Minibinder mutations against a Hymenobacter sorting domain protein

The target was a secretion system C-terminal sorting domain-containing protein from Hymenobacter sp. DG25B, or possibly one domain of it. Its site comprised a strand, the helix following it, and nearby strands and loops.

Target sequence: MVSSYDSYNNHLGTTFADWKNNIWATTAGTSYQLSYTDNAEIKSRIYKLFNVAANQFVNKTKTYYKDFAAVILAAKNTQQLNKLLQLAPNPASDQIIFKLAGLPMHELLTVEVFNSLGQSIQSFRLSPQKANQGHILDVSNLKAGVYSLRLLTSEGPITQRFVRE

Starting minibinder, 85 residues: MIVVAVRPDPDDPDNLLLLVRGPAEELTPETILAALRQVLARELGDPDIEFTFDGPINVDLDDGRGRAYFRFNKKRYTLRPRRPN

In silico complex, binder last:
Amino acid sequence: MVSSYDSYNNHLGTTFADWKNNIWATTAGTSYQLSYTDNAEIKSRIYKLFNVAANQFVNKTKTYYKDFAAVILAAKNTQQLNKLLQLAPNPASDQIIFKLAGLPMHELLTVEVFNSLGQSIQSFRLSPQKANQGHILDVSNLKAGVYSLRLLTSEGPITQRFVRE
Amino acid sequence: MIVVAVRPDPDDPDNLLLLVRGPAEELTPETILAALRQVLARELGDPDIEFTFDGPINVDLDDGRGRAYFRFNKKRYTLRPRRPN
Repeated sequence: MVSSYDSYNNHLGTTFADWKNNIWATTAGTSYQLSYTDNAEIKSRIYKLFNVAANQFVNKTKTYYKDFAAVILAAKNTQQLNKLLQLAPNPASDQIIFKLAGLPMHELLTVEVFNSLGQSIQSFRLSPQKANQGHILDVSNLKAGVYSLRLLTSEGPITQRFVRE
Repeated sequence: MIVVAVRPDPDDPDNLLLLVRGPAEELTPETILAALRQVLARELGDPDIEFTFDGPINVDLDDGRGRAYFRFNKKRYTLRPRRPN
């Protein structure tokens, strides 16, 4: 049995091995990969378990410990940004017009359409000027269902859902 | 992409059970809590929803994909991690 620790004295894992064929062969163990804040506090940890068949440690869990109040506030700001993206008609038949206004943008936007399983089914680049004026999206080849339209902007992702009849 | 599934807690009508899943590299506190906030705002009809969460966030990893499980109390507006069923 071997235990290890990092320079912050946090446990990095324990390994077990058997002596076989003139070599120590690992048979079990745990391993951690740690990430720290600027104040040397644990920010996140990856827990790994030794997989004998693969002869390696495999990731089992990643844990995040800190700073959730600020993250929740940032998530609220993202939701407010989503309101800048307008879609019509919704539900849609053959086409949907989307318009993104109220952001000063200079770079091409990446536009993606996702199905209800979270798979990207369309992707293209669009100028901010066209997004501001309104852009026609052809949805005539989509199955009836719920979709998400996401625009990647310099302010972050902006997302709205629509229904294709 | 990150997907959130939500259902009532069969053991407690005051709770919602939530499952966040997606590619492991996309699952961070920022993306997880944003996805949860969006779903909770919709489910409760409260676009300005404020809730508390003290952590930790546990992401179960399998072959490049992750799953994180949560419980939300609709009366206290508290989000907590939970274990899978």

All structures and binding effects here were computed rather than measured, so experiments might disagree with them. Each round mutated the parent, meaning the best binder so far, and was compared with it.

In round 1, p.Thr28Asp with p.Pro29Phe ranked far lower than the parent. Binder Pro29, in helix 1, had rested against target Tyr64, which Thr28 only grazed. The mutant could not be placed reliably, so crowding by the larger ring remained only a possible explanation.

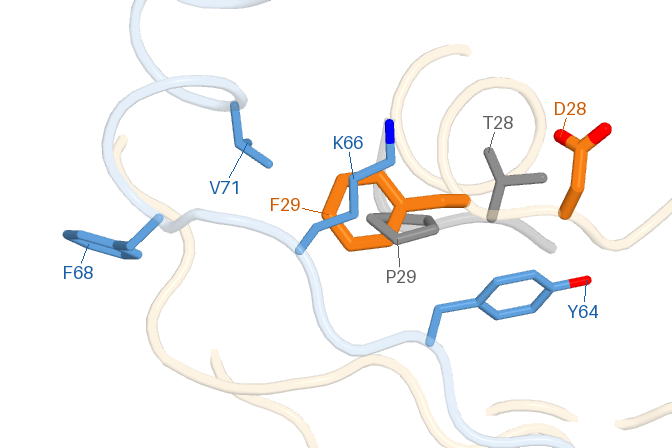
Binder p.Thr28Asp and p.Pro29Phe near target Tyr64, Lys66, Phe68 and Val71, with old side chains gray, new ones orange and target residues blue. Throughout, dashed lines are the polar contacts of just the one model drawn; the discussion ignores those that don't recur across predictions.

Round 2 combined p.Pro29Glu and p.Leu61Pro and underperformed badly in silico, with no dependable pose. Binder Leu61, in strand 3, had lain against target Asn59, Lys60 and Thr61, pairing backbones with Lys60. Proline lacks an amide hydrogen and may have disrupted this pairing, while Glu29 put a charge where a nonpolar ring had met target Tyr64.

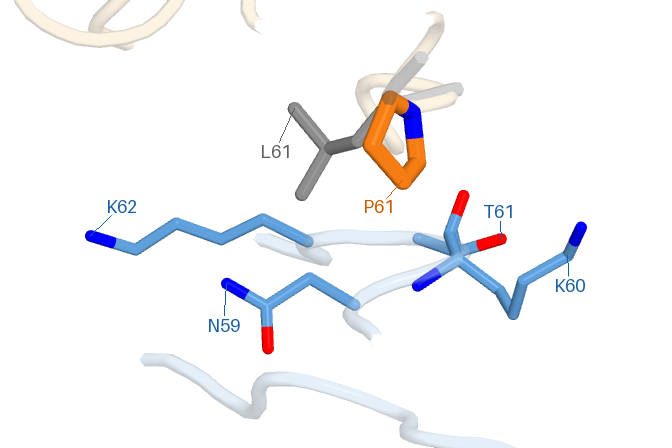
Binder p.Leu61Pro, overlaid on the parent's pose, beside target Asn59, Lys60, Thr61 and Lys62.

In round 3, p.Leu27Ile with p.Gln38Glu ranked higher, and both were carried forward. Binder loop residue 27 kept its backbone hydrogen bond to target Tyr64. In helix 1, Gln38 had brushed target Asn82, whereas Glu38 brushed Arg161, whose positive charge may have suited it. Elsewhere, binder Glu26 gained a salt bridge to target Arg150, and binder Pro56 lost contact with target Thr63. Neither mutation could be credited alone.

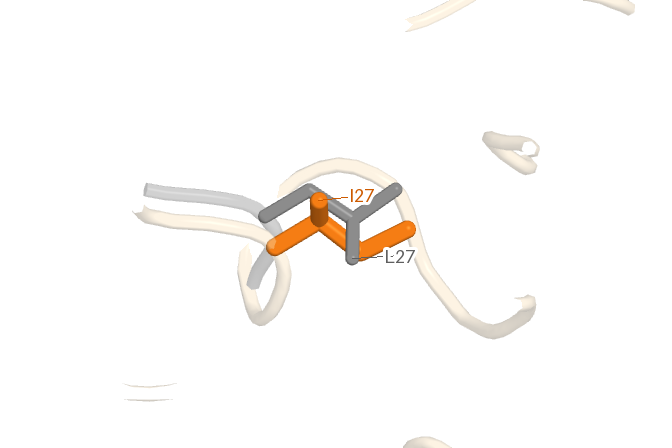
Binder p.Leu27Ile, with no target residue near enough to draw.

The round 4 pair, p.Glu38Asp and p.Glu50Arg, was expected to hurt greatly. Binder loop residue Glu50 had formed a salt bridge with target Lys76. Arg50, plausibly repelled by that lysine, merely skimmed target Ser154 and Glu155, and the shorter Asp38 found no lasting contact. The pose shifted, and binder Met1 lost its hold on target Phe114, Gly118 and Ser148.

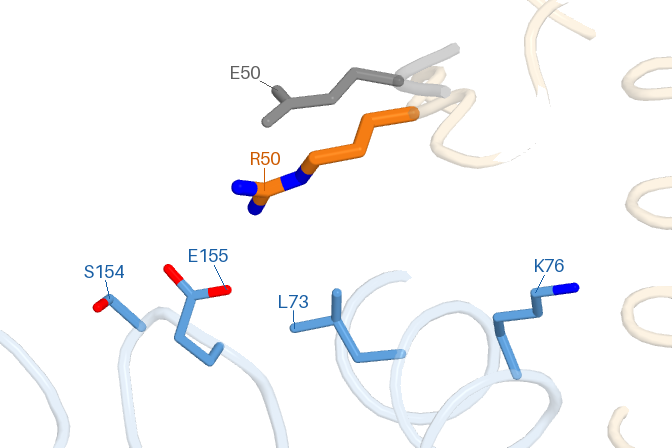
Binder p.Glu50Arg with target Leu73, Lys76, Ser154 and Glu155.

Round 5 introduced p.Arg37Phe and p.Glu38Arg, which ranked much lower. Binder Arg37 had stretched along Ala75 and Lys76 of the target helix, despite the like charge, and hydrogen-bonded to Gln79. Phe37 leaned on Gln79 without that bond, and Arg38 had no steady partner. The salt bridge from binder Glu26 also disappeared.

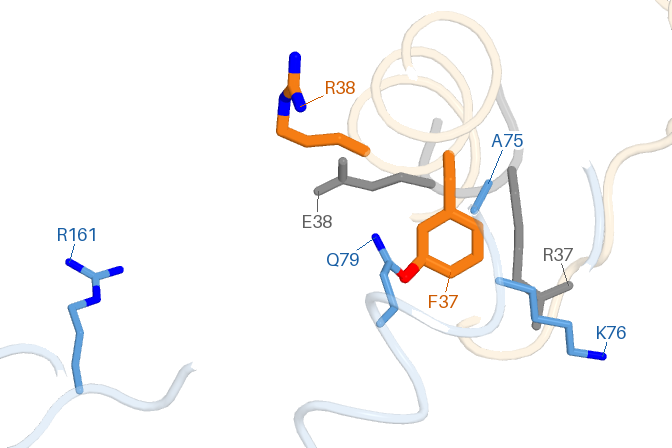
Binder p.Arg37Phe and p.Glu38Arg with target Ala75, Lys76, Gln79 and Arg161.

With p.Thr52Ser and p.Val59Ser, round 6 underperformed heavily in silico and gave no trustworthy pose. Binder Thr52 had only grazed target Ile72, but Val59 had paired backbones with target Lys62. Serine favors strands less than valine does, so it may have loosened strand 3.

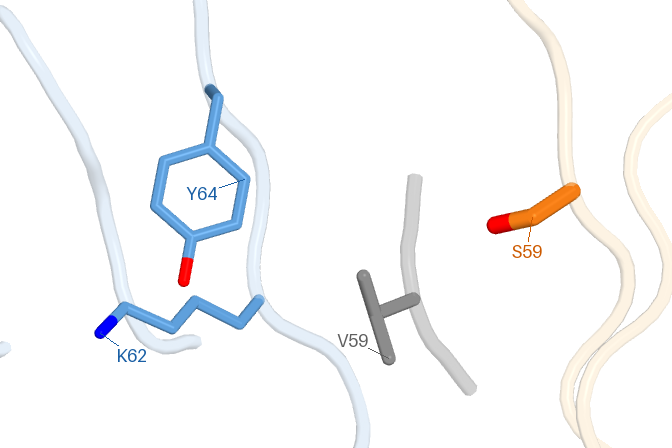
Binder p.Val59Ser, overlaid on the parent's pose, beside target Lys62 and Tyr64.

In round 7, p.Glu50Asp and p.Ile57Lys were expected to hurt severely, and the binder's placement became uncertain. Binder Ile57 had paired backbones with target Tyr64 while nestling against Tyr64 and Phe68. A charged lysine probably suited this aromatic patch poorly, and Asp50 may have been too short to reach target Lys76.

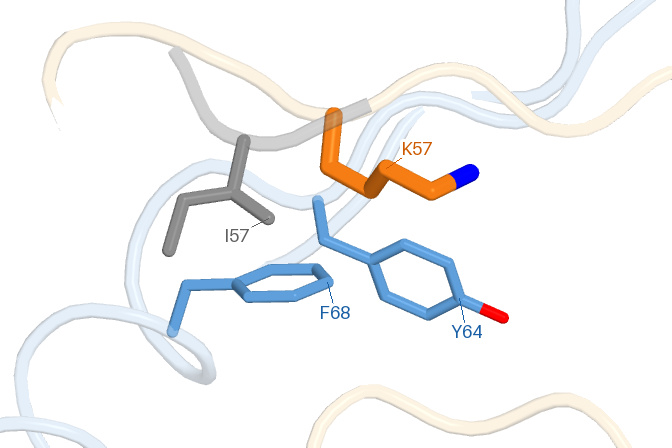
Binder p.Ile57Lys with target Tyr64 and Phe68.

Round 8, p.Ala34Lys with p.Ile57Leu, ranked lower. Leu57 kept the backbone pairing and aromatic contacts of isoleucine. In helix 1, the small binder Ala34 had fitted against target Ala75 and Thr78, while Lys34 hardly met Ala75. Binder Met1 also lost its contacts. This suggested a poor fit for lysine, though a cost from leucine could not be excluded.

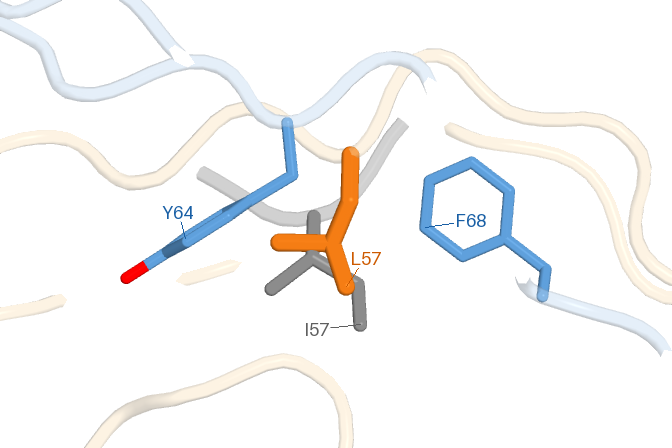
Binder p.Ile57Leu with target Tyr64 and Phe68.

In round 9, p.Ala41Thr with p.Asp62Thr outperformed the parent in silico and replaced it. Binder Ala41, in helix 1, had lacked a steady contact, whereas Thr41, with its added hydroxyl, hydrogen-bonded to target Gln79. Binder Arg37 and Glu38 also settled against Gln79, and Glu38 gained a hydrogen bond to target Asn82. Position 62, in strand 3, had no stable contact before or after. The polar network was the likelier cause, although the mutations were not tested separately.

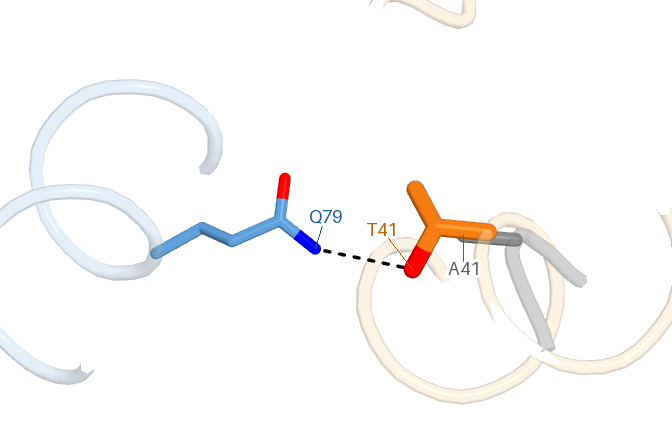
Binder p.Ala41Thr with target Gln79.

Round 10 tried p.Arg42Trp and p.Phe53Tyr, which ranked far lower and left no reliable pose. Binder Arg42 had lain against target Arg161 despite their like charges, and binder loop residue Phe53 against target Phe68. Tryptophan's bulk, or a hydroxyl in a nonpolar contact, may have outweighed any relief from repulsion.

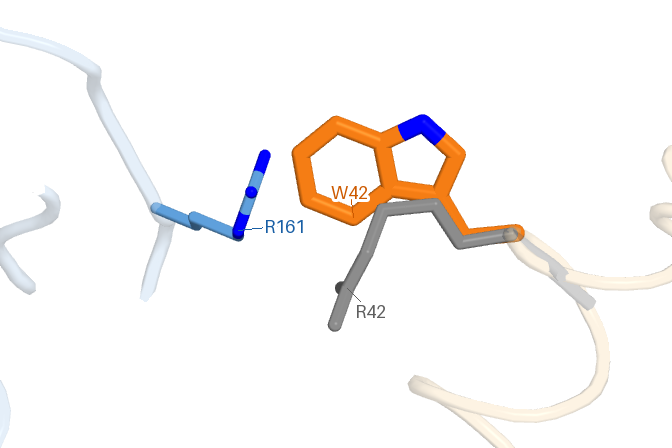
Binder p.Arg42Trp, overlaid on the parent's pose, beside target Arg161.

Together, p.Glu38Gln and p.Phe51Ile were expected to hurt badly in round 11, and the complex could not be modelled with confidence. Binder Glu38 had engaged target Gln79 and Asn82, while binder Phe51 only skimmed target Ile72. Because the starting design had tolerated Gln38, suspicion fell on Ile51, perhaps through the shape of its loop. The faint target contact there did not explain the drop.

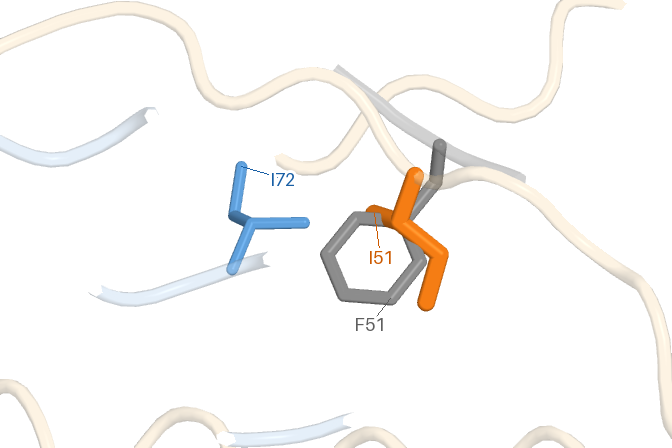
Binder p.Phe51Ile, overlaid on the parent's pose, beside target Ile72.

Round 12 paired p.Pro47Ala with p.Asp60Glu and underperformed by a wide margin in silico. Binder loop position 47 lost a glancing contact with target Gln79, and strand position 60 still just reached target Lys60 and Thr61. These small changes left the result unexplained.

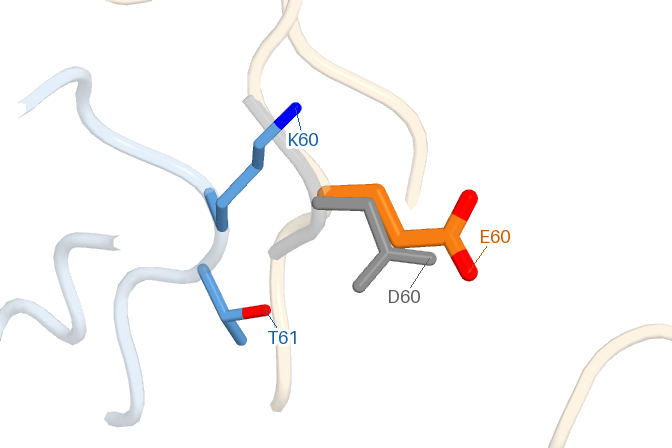
Binder p.Asp60Glu, with the parent overlaid on the new pose, beside target Lys60 and Thr61.

In round 13, p.Glu38Arg and p.Leu61Glu ranked far lower. Binder Glu61 kept the backbone pairing with target Lys60 and added a hydrogen bond to Asn59 and a salt bridge to Lys62, but no longer lay against Thr61. Binder Arg38 lacked the bond to target Asn82 and scarcely reached Gln79, while binder Pro29, Ala34 and Arg42 each lost packing. Losses along helix 1 may have outweighed the new polar contacts.

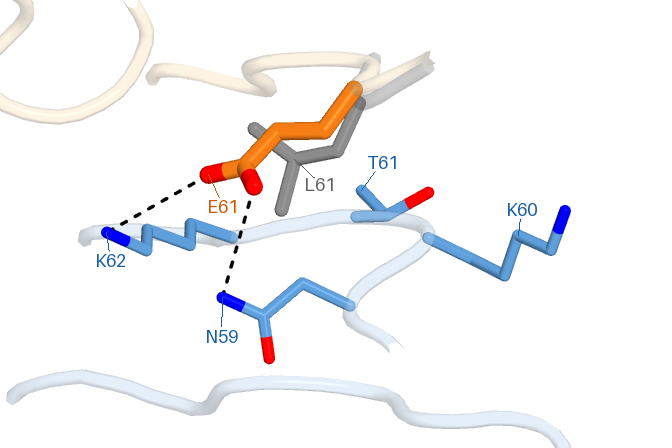
Binder p.Leu61Glu with target Asn59, Lys60, Thr61 and Lys62.

The round 14 mutations, p.Val59Phe and p.Leu61Pro, were expected to hurt greatly, and no credible pose emerged. Both original residues had paired with the target strand, with binder Val59 also resting against target Lys62. As in round 2, proline may have broken the pairing, though the bulkier Phe59 could have contributed.

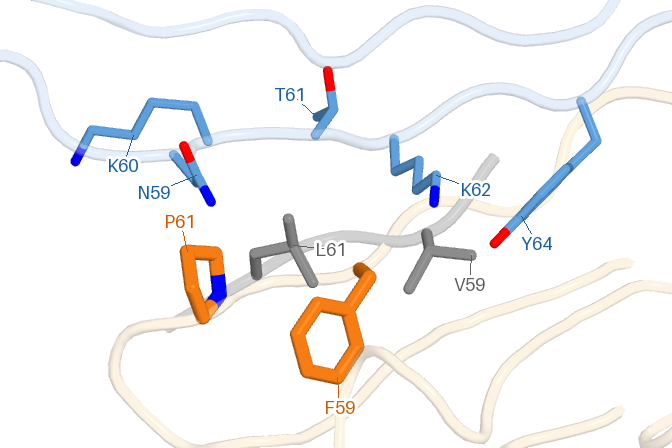
Binder p.Val59Phe and p.Leu61Pro, overlaid on the parent's pose, beside target Asn59 to Lys62 and Tyr64.

In round 15, p.Arg42Thr with p.Gly55Tyr underperformed sharply in silico, leaving the pose unresolved. Threonine was probably too short to match the contact of binder Arg42 with target Arg161. Binder loop residue Gly55 had lightly touched target Phe68, where tyrosine may have lacked room or restricted the backbone.

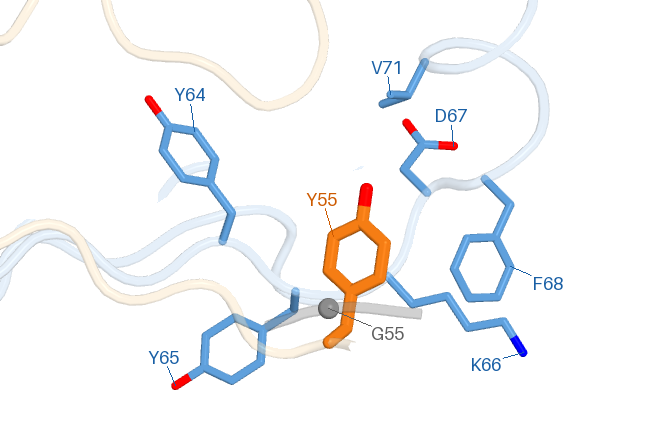
Binder p.Gly55Tyr with target Tyr64 to Phe68 and Val71.

The best design came from round 9 and ranked far higher than the start, with a confidently predicted interface. It carried p.Leu27Ile, p.Gln38Glu, p.Ala41Thr and p.Asp62Thr.

Final sequence: MIVVAVRPDPDDPDNLLLLVRGPAEEITPETILAALREVLTRELGDPDIEFTFDGPINVDLTDGRGRAYFRFNKKRYTLRPRRPN

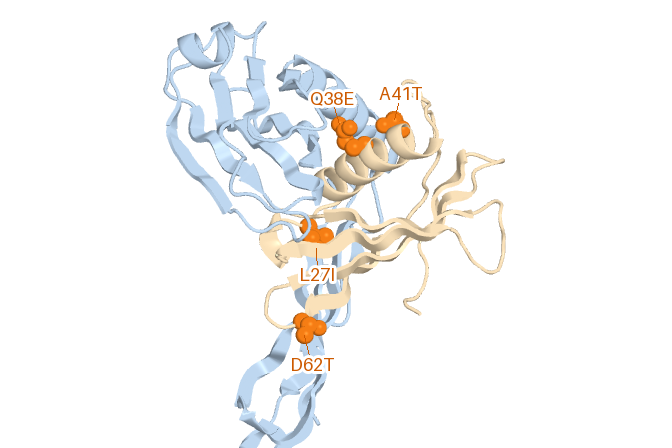
The final complex, with the target pale blue, the binder pale orange and side chains that differ from the start as orange spheres.

Overall, the predictions favored a binder strand with nonpolar Ile57, Val59 and Leu61, paired with the backbone of target Tyr64, Lys62 and Lys60. They also favored nonpolar cover for target Tyr64, Phe68 and Val71, supplied by binder Pro29, Leu33, Phe53 and Ile57. Along the target helix, the preferred binder had a small Ala34, hydrogen-bonding Arg37, Glu38 and Thr41 around target Gln79 and Asn82, and an acidic Glu50 opposite target Lys76. Binder Met1 and Arg42 reached the neighboring target strands.

Because mutations came in pairs, the warnings were tentative. The predictions disfavored proline in the paired strand, positive charge at binder positions 38, 50 or 57, larger side chains at 29, 34 or 55, and replacement of Arg42. Even pairs of mild substitutions at lightly contacting positions could rank far lower, and an added salt bridge did not guarantee better predicted binding.